# Mutating a minibinder against a halobacterial NIPSNAP protein

The target was the NIPSNAP protein from Halobacteria.

Target sequence: MTTHERYVYEVTYDVVDPHREEYETWLPETTEQWILTPTVAGFSSEQSVTDESPEMRLRLEFETLADWLVFVESDPFTHRLEQLQDMTDTLTTHLWKPTAISLNPTADGGVSMAAHTSGVHDD

Starting binder sequence: SLFFASKEELDEIFKEALEELLESGDREMARKIISVYEDYKRQGRVKASISEYVDRVREELNQ

Modelled complex:
Amino acid sequence: MTTHERYVYEVTYDVVDPHREEYETWLPETTEQWILTPTVAGFSSEQSVTDESPEMRLRLEFETLADWLVFVESDPFTHRLEQLQDMTDTLTTHLWKPTAISLNPTADGGVSMAAHTSGVHDD
Amino acid sequence: SLFFASKEELDEIFKEALEELLESGDREMARKIISVYEDYKRQGRVKASISEYVDRVREELNQ
């Protein structure tokens, strides 16, 4: 596996209206905490363009499966996930394994690719 | 969250994680993951079908 291919932990949910203000505080605070965590290689949050469920998607990126295991066992993750569960409906998680777009730098700075398929379902 | 994976799926995840770490030579993280796996075994959170493999990796890391 190359260092450019990452595992993605996807968290999706609908925010319940009575907790909307609390959630709007939670998201930036959680973002700051998680992006500073050594095992987390990347983070993004996305909102649905339509009013369809799920409303929100969080994507955490990990260089290795071990990084994900350490993170999901940690107090920073478990504490924040418990808060999120209290503010949301339809909370679902899914761990994605890279399907092998392999990004290898070449001597001239190019990139080569290879393809495989794989997935880990976690809900 | 690990709460959402079956015990069999967790065994496979731990095995894959250790294989990746041995390939990359990250011995310190491999020891950490073994420790986490042993905790999961004590808590009954894994099937423990890969215990022999994990023991072999632990022995290799002690060299």

All structures and binding effects here were computed, not measured.

## Mutant 1: F4T and F14R

F4T with F14R was predicted to be very harmful relative to the starting binder, which remained the baseline. The binder's Phe4, in a loop, had rested on target Thr93, and its Phe14, in helix 1, on target Leu69. The mutant could not be placed reliably. A charge beside leucine may have been costly, but so may the loss of the loop's aromatic ring.

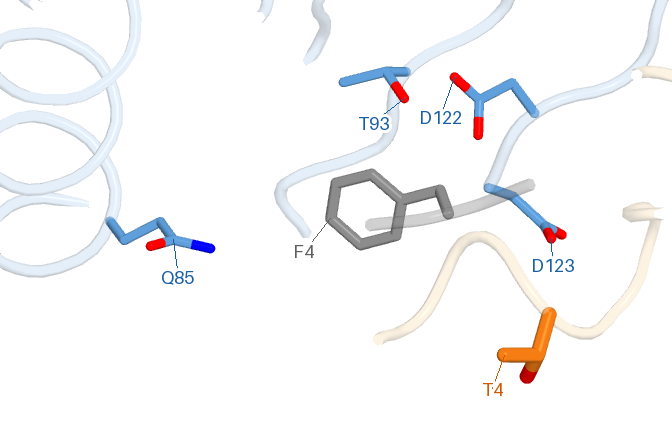
F4T overlaid on the earlier pose, with the old side chain gray, the new one orange, and target Gln85, Thr93, Asp122 and Asp123 blue. In every panel, a dashed line is a polar contact in that particular model; some don't hold up in repeat predictions, and the text doesn't count them.

## Mutant 2: F4Y and I13W

Combining F4Y and I13W was expected to hurt badly, and neither was kept. Binder Ile13 had nestled against the target's hydrophobic Leu65, Trp68 and Leu69. No dependable binding mode emerged afterward. Tryptophan was possibly too bulky for that spot, although the hydroxyl added to binder Phe4, previously against target Thr93, could also have contributed.

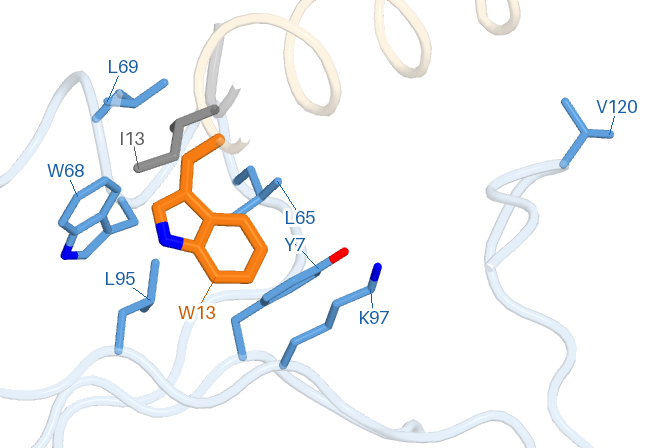
I13W among target residues including Leu65, Trp68 and Leu69.

## Mutant 3: I13E and F14W

I13E plus F14W was predicted to be severely harmful, so the baseline stood. Both original binder residues had touched target Leu69, and the mutant's position on the target was uncertain. Burying a carboxylate among nonpolar side chains is generally expensive, and a larger ring next door may have added crowding.

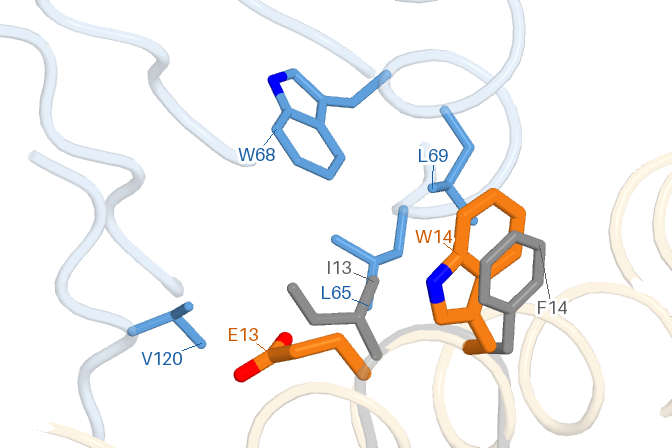
I13E and F14W superimposed on the earlier pose, with target Leu65, Trp68, Leu69 and Val120.

## Mutant 4: I13L and M29I

I13L and M29I together were expected to hurt a great deal and were dropped. Binder Met29, in helix 2, had met target Ala66, close to the patch under binder Ile13. Both replacements were still hydrophobic, yet no trustworthy complex resulted. Shape may have mattered, since one mutation removed a beta branch and the other introduced one.

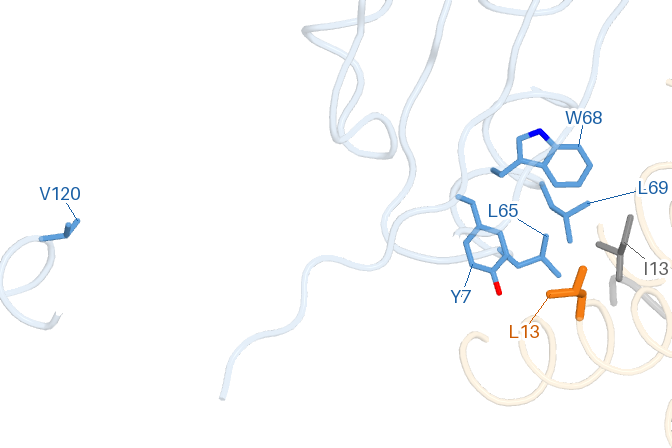
I13L with target Tyr7, Leu65, Trp68, Leu69 and Val120.

## Mutant 5: L21W

On its own, L21W was predicted to be highly harmful, and leucine stayed. Binder Leu21, in helix 1, had leaned on target Ala66, as had binder Ala17, Met29 and Ile33. An indole probably could not fit into that busy corner, though the mutant gave no reliable arrangement in which to check.

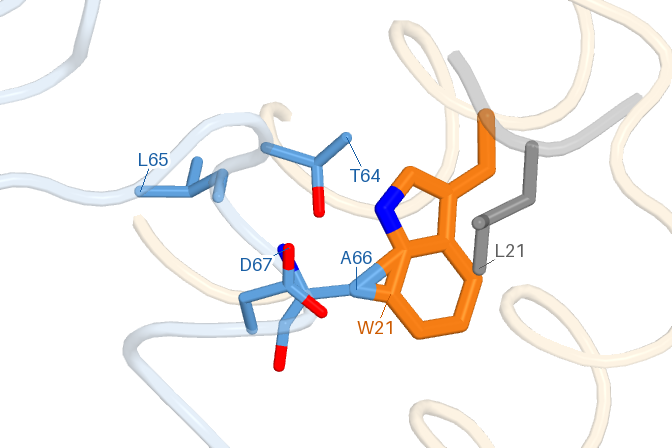
L21W beside target Thr64, Leu65, Ala66 and Asp67.

## Mutant 6: I13M and E20Q

The pairing of I13M with E20Q was expected to hurt severely and was discarded. Binder Glu20, in helix 1, had lain against target Tyr7 and hydrogen-bonded to it and to the backbone of target Leu65. The new contacts could not be assigned. Flexible methionine may have filled binder Ile13's hydrophobic seat poorly, but this mutant could not separate that from the lost charge.

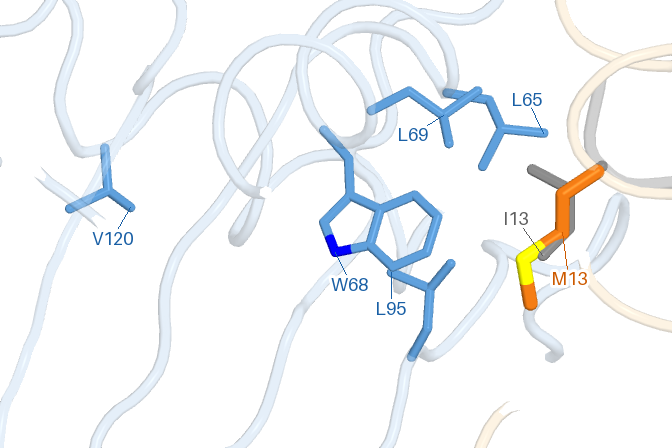
I13M with target Leu65, Trp68, Leu69, Leu95 and Val120.

## Mutant 7: L2I and F4L

L2I with F4L was predicted to be harmless but no improvement, leaving the baseline unchanged. Binder residue 2 moved from target Trp68 and Val72 to Leu81 and Gln85. Binder residue 4 exchanged its contact with target Thr93 for a hydrogen bond between its backbone and that of target Asp123, while binder Phe3 settled on target Val72. The loop seemed able to compensate by rearranging.

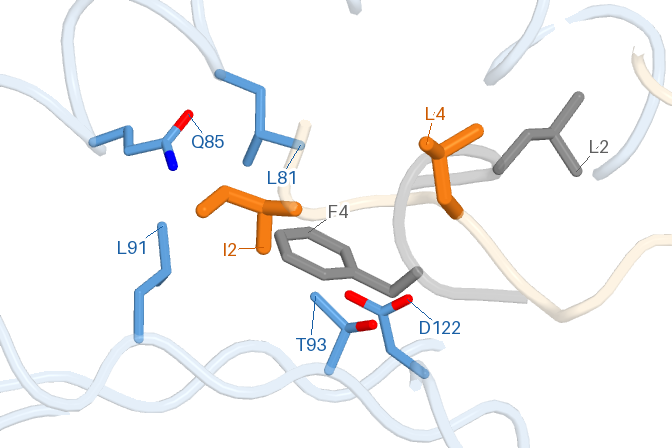
L2I and F4L, with the old binder overlaid on the new pose, near target Leu81, Gln85, Leu91, Thr93 and Asp122.

## Mutant 8: L2K and E20D

Together, L2K and E20D were expected to hurt, and they were not adopted. Binder Lys2 gave up leucine's contacts with target Trp68 and Val72, and binder Asp20 lost the hydrogen bonds to target Tyr7 and Leu65. Neither found a lasting partner, although binder Phe4 picked up target Val72. Aspartate may simply have been too short to reach.

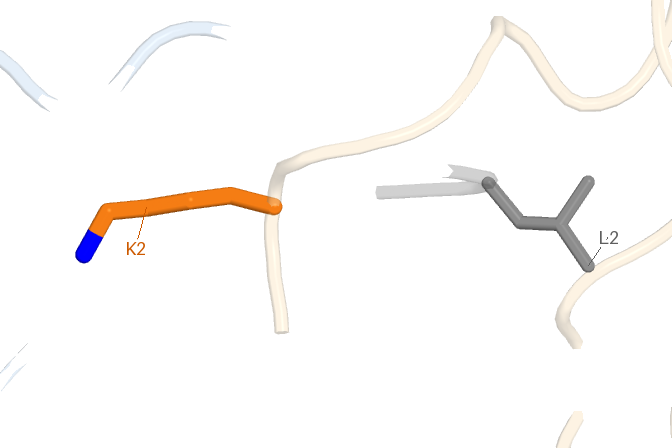
L2K, with the old binder overlaid on the new pose and no target residue near enough to draw.

## Mutant 9: L2Q

L2Q was predicted to be neutral and was not carried forward. The binder's Gln2 let go of target Trp68 and Val72 without settling elsewhere, suggesting that leucine's contacts were dispensable. That made E20D the likelier culprit in the previous mutant, though lysine's charge was not ruled out.

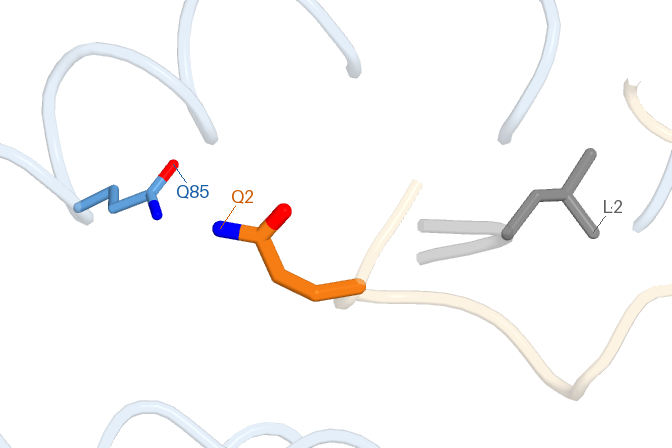
L2Q near target Gln85, with the old binder superimposed on the new pose.

## Mutant 10: V36I

V36I was expected to help, and this mutant became the baseline. In the binder's helix 2, Val36 had only grazed target Glu73, and Ile36 just brushed target Val70. An extra carbon might have filled space against the target helix a little better, but such faint contacts did not really explain the gain.

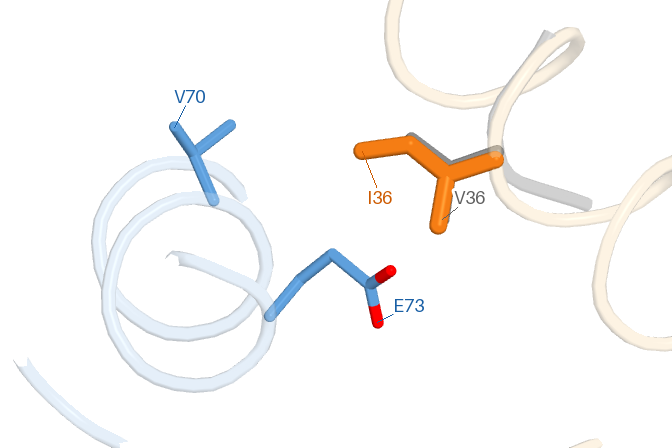
V36I next to target Val70 and Glu73.

## Mutant 11: E16Q and E20W

Against the new baseline, E16Q with E20W was predicted to be very harmful, and both were rejected. Binder Glu16, in helix 1, had formed a salt bridge with target Lys97, whereas Gln16 merely skimmed target Leu65. Binder Trp20 lay on target Thr64, abandoning the hydrogen bonds to target Tyr7 and Leu65. The new packing apparently could not repay the lost polar interactions.

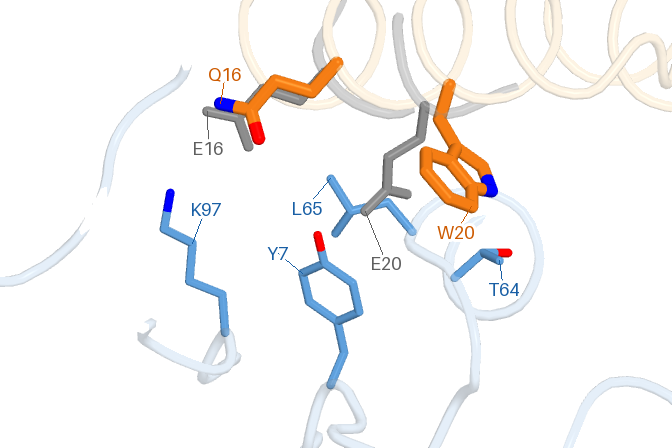
E20W and E16Q with target Tyr7, Thr64, Leu65 and Lys97.

## Mutant 12: F3L and E20L

F3L and E20L were expected to hurt greatly, so the baseline held. In the binder's loop, residue 3 shifted from target Leu81 to Val72 and Phe77. Binder Leu20, whose side chain cannot hydrogen-bond, scarcely reached target Tyr7. Elsewhere, binder Leu2 and Glu16 gained contacts with target Gln85 and Leu65, respectively, while binder Ala17 left target Ala66. Losing the polar group at position 20 was a plausible cause, though not an isolated one.

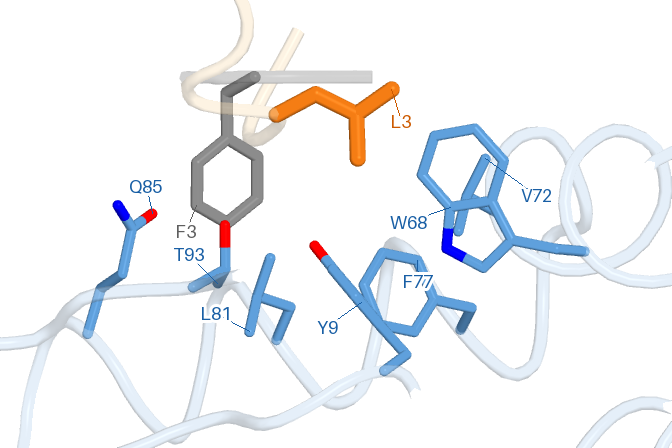
F3L among target residues including Val72, Phe77 and Leu81.

## Mutant 13: A5P and Y40W

A5P combined with Y40W was predicted to be helpful, and both joined V36I in the baseline. Binder Ala5 had lacked a consistent partner, whereas Pro5 sat against target Trp68. Proline packs well on aromatic rings and may also have stiffened the loop. In helix 2, binder Trp40 still lay against target Glu73 but lacked tyrosine's hydrogen bond to it.

The binder also lost Arg45's salt bridge to target Glu73, Ala17's contact with target Ala66, and Glu20's hydrogen bond to the target Leu65 backbone. Better packing perhaps outweighed these losses, but neither mutation could be credited alone.

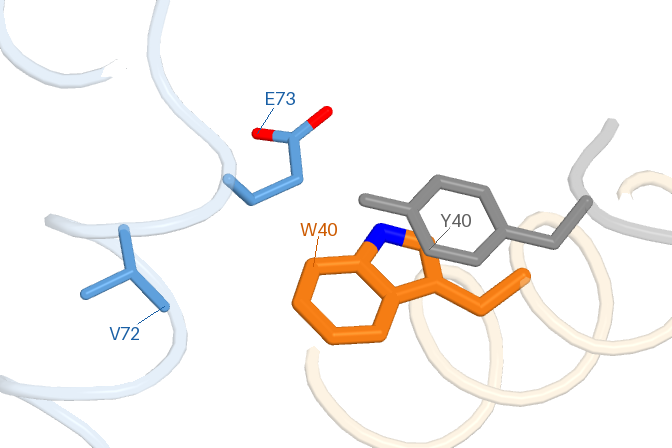
Y40W alongside target Val72 and Glu73.

## Mutant 14: F3G and E20Q

F3G plus E20Q was expected to help, and the baseline took on both. Binder Gly3 gave up the ring's contacts with target Leu81 and Leu91 but retained a backbone hydrogen bond to Thr93, on a target strand. Binder Gln20 preserved the hydrogen bond to target Tyr7.

Glycine may have relaxed the loop, or a neutral amide may have been cheaper to shield from water than a carboxylate; the contacts did not say which. Since E20Q was tolerated here, I13M looked the likelier problem in mutant 6, albeit in a different background.

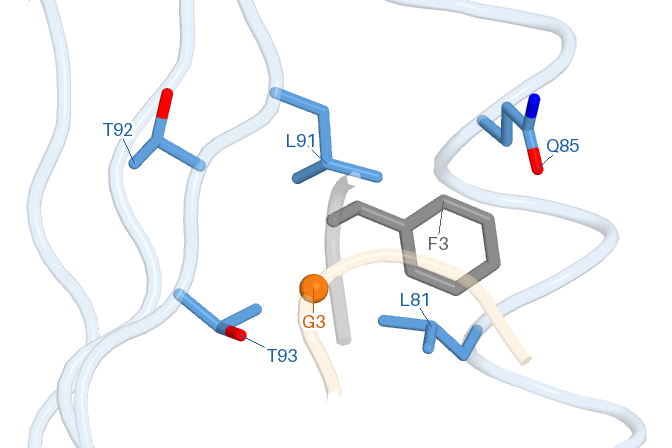
F3G with target Leu81, Gln85, Leu91, Thr92 and Thr93.

## Mutant 15: F4I and F14M

F4I with F14M was predicted to be strongly harmful, and both phenylalanines stayed. Binder residue 4 touched target Val72 before and after, and binder residue 14 likewise remained on target Leu69, which binder Trp40 now also reached. The contacts therefore did not explain the drop. The rings may have offered a better fit or supported the binder's own fold.

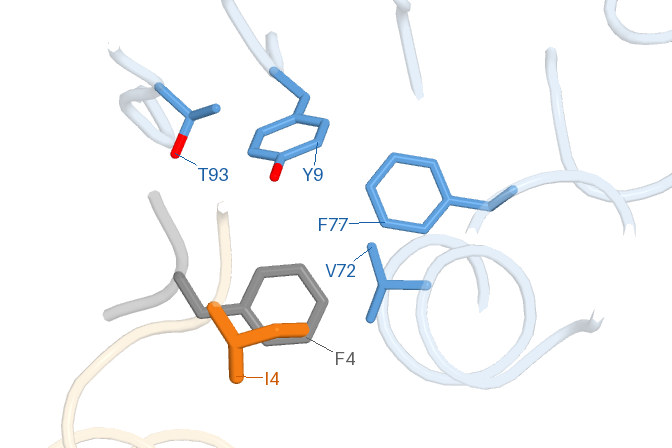
F4I with target Tyr9, Val72, Phe77 and Thr93.

## Mutant 16: E28A

E28A was expected neither to help nor to hurt, and it was not retained. This position in the binder's helix 2 had no persistent contact with the target as either glutamate or alanine, which probably explained why removing the charge mattered so little.

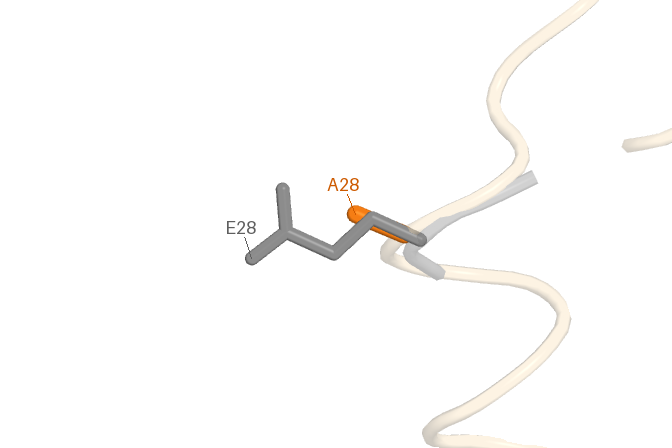
E28A, with no target residue close enough to show.

## Mutant 17: K32R

K32R was predicted to be harmless, with no gain to change the baseline. In the binder's helix 2, lysine and arginine both lay against target Val70. Valine has no polar side-chain group to pair with, so the contact presumably relied on the hydrocarbon stretch that both residues offer.

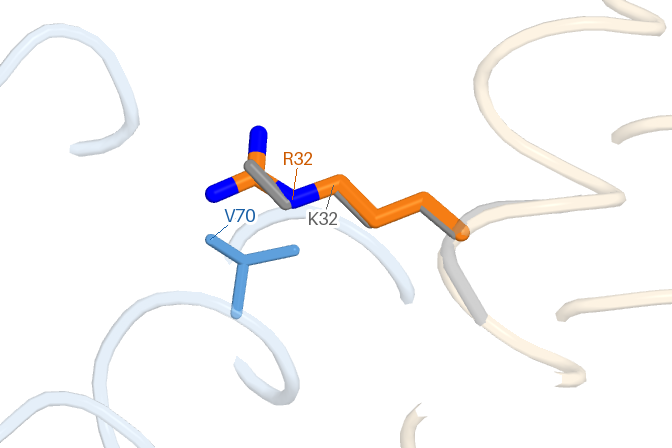
K32R by target Val70, with the old binder overlaid on the new pose.

## Mutant 18: E52R

E52R was expected to make essentially no difference and was left out. Neither glutamate nor arginine at this site in the binder's helix 3 engaged the target steadily, so even a charge reversal seemed to have little bearing on the interface.

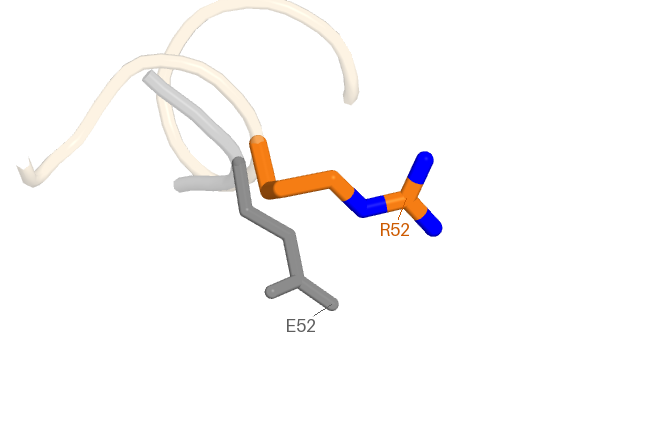
E52R, with no target residue within drawing range.

## The final design

The best design was mutant 14, which carried F3G, A5P, E20Q, V36I and Y40W. Together these were predicted to be very helpful relative to the starting binder, and the interface was modelled with confidence.

Final binder sequence: SLGFPSKEELDEIFKEALEQLLESGDREMARKIISIYEDWKRQGRVKASISEYVDRVREELNQ

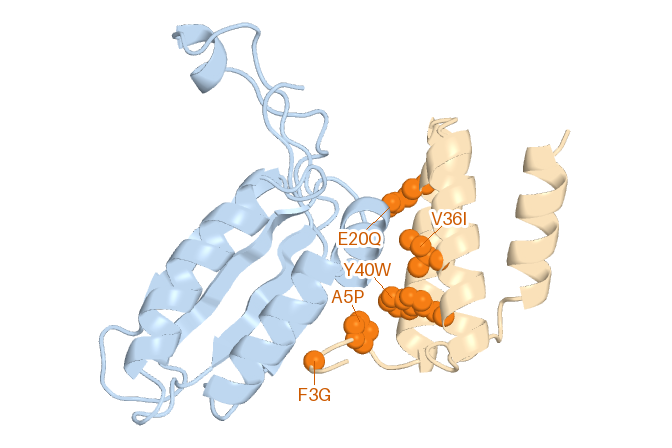
The whole final complex, with the target pale blue, the binder pale orange and side chains that differ from the start as orange spheres.

## What the predictions favored for this target

The predictions favored close hydrophobic packing along the target helix from Leu65 to Glu73. Binder Ile13 lay on target Leu65, Trp68 and Leu69, supported by binder Leu10, Phe14 and Ala17. Binder Leu21, Met29 and Ile33 surrounded target Ala66. Farther along, binder Ile36 and Trp40 between them covered target Val70, Val72 and Glu73, and either lysine or arginine served at binder position 32.

At the polar edge, the favored binder paired Glu16 with target Lys97 and offered target Tyr7 a hydrogen bond from glutamine at position 20, a role glutamate also filled. Its loop held target Thr93 through the Gly3 backbone, with Phe4 on target Val72 and Pro5 on target Trp68. Binder positions 2, 28 and 52 tolerated change. Binder Asp39 ended up near the like-charged target Glu73, a possible liability that went untested.

The predictions argued against tryptophan at binder position 21 and against short, nonpolar or bulky residues at position 20. Every mutant that altered binder Ile13 or Phe14 also fared far worse, even with conservative replacements. Apart from L21W, these warnings came from paired mutations, but the safest reading was to preserve the shapes of the central hydrophobic side chains and keep the polar partners within reach.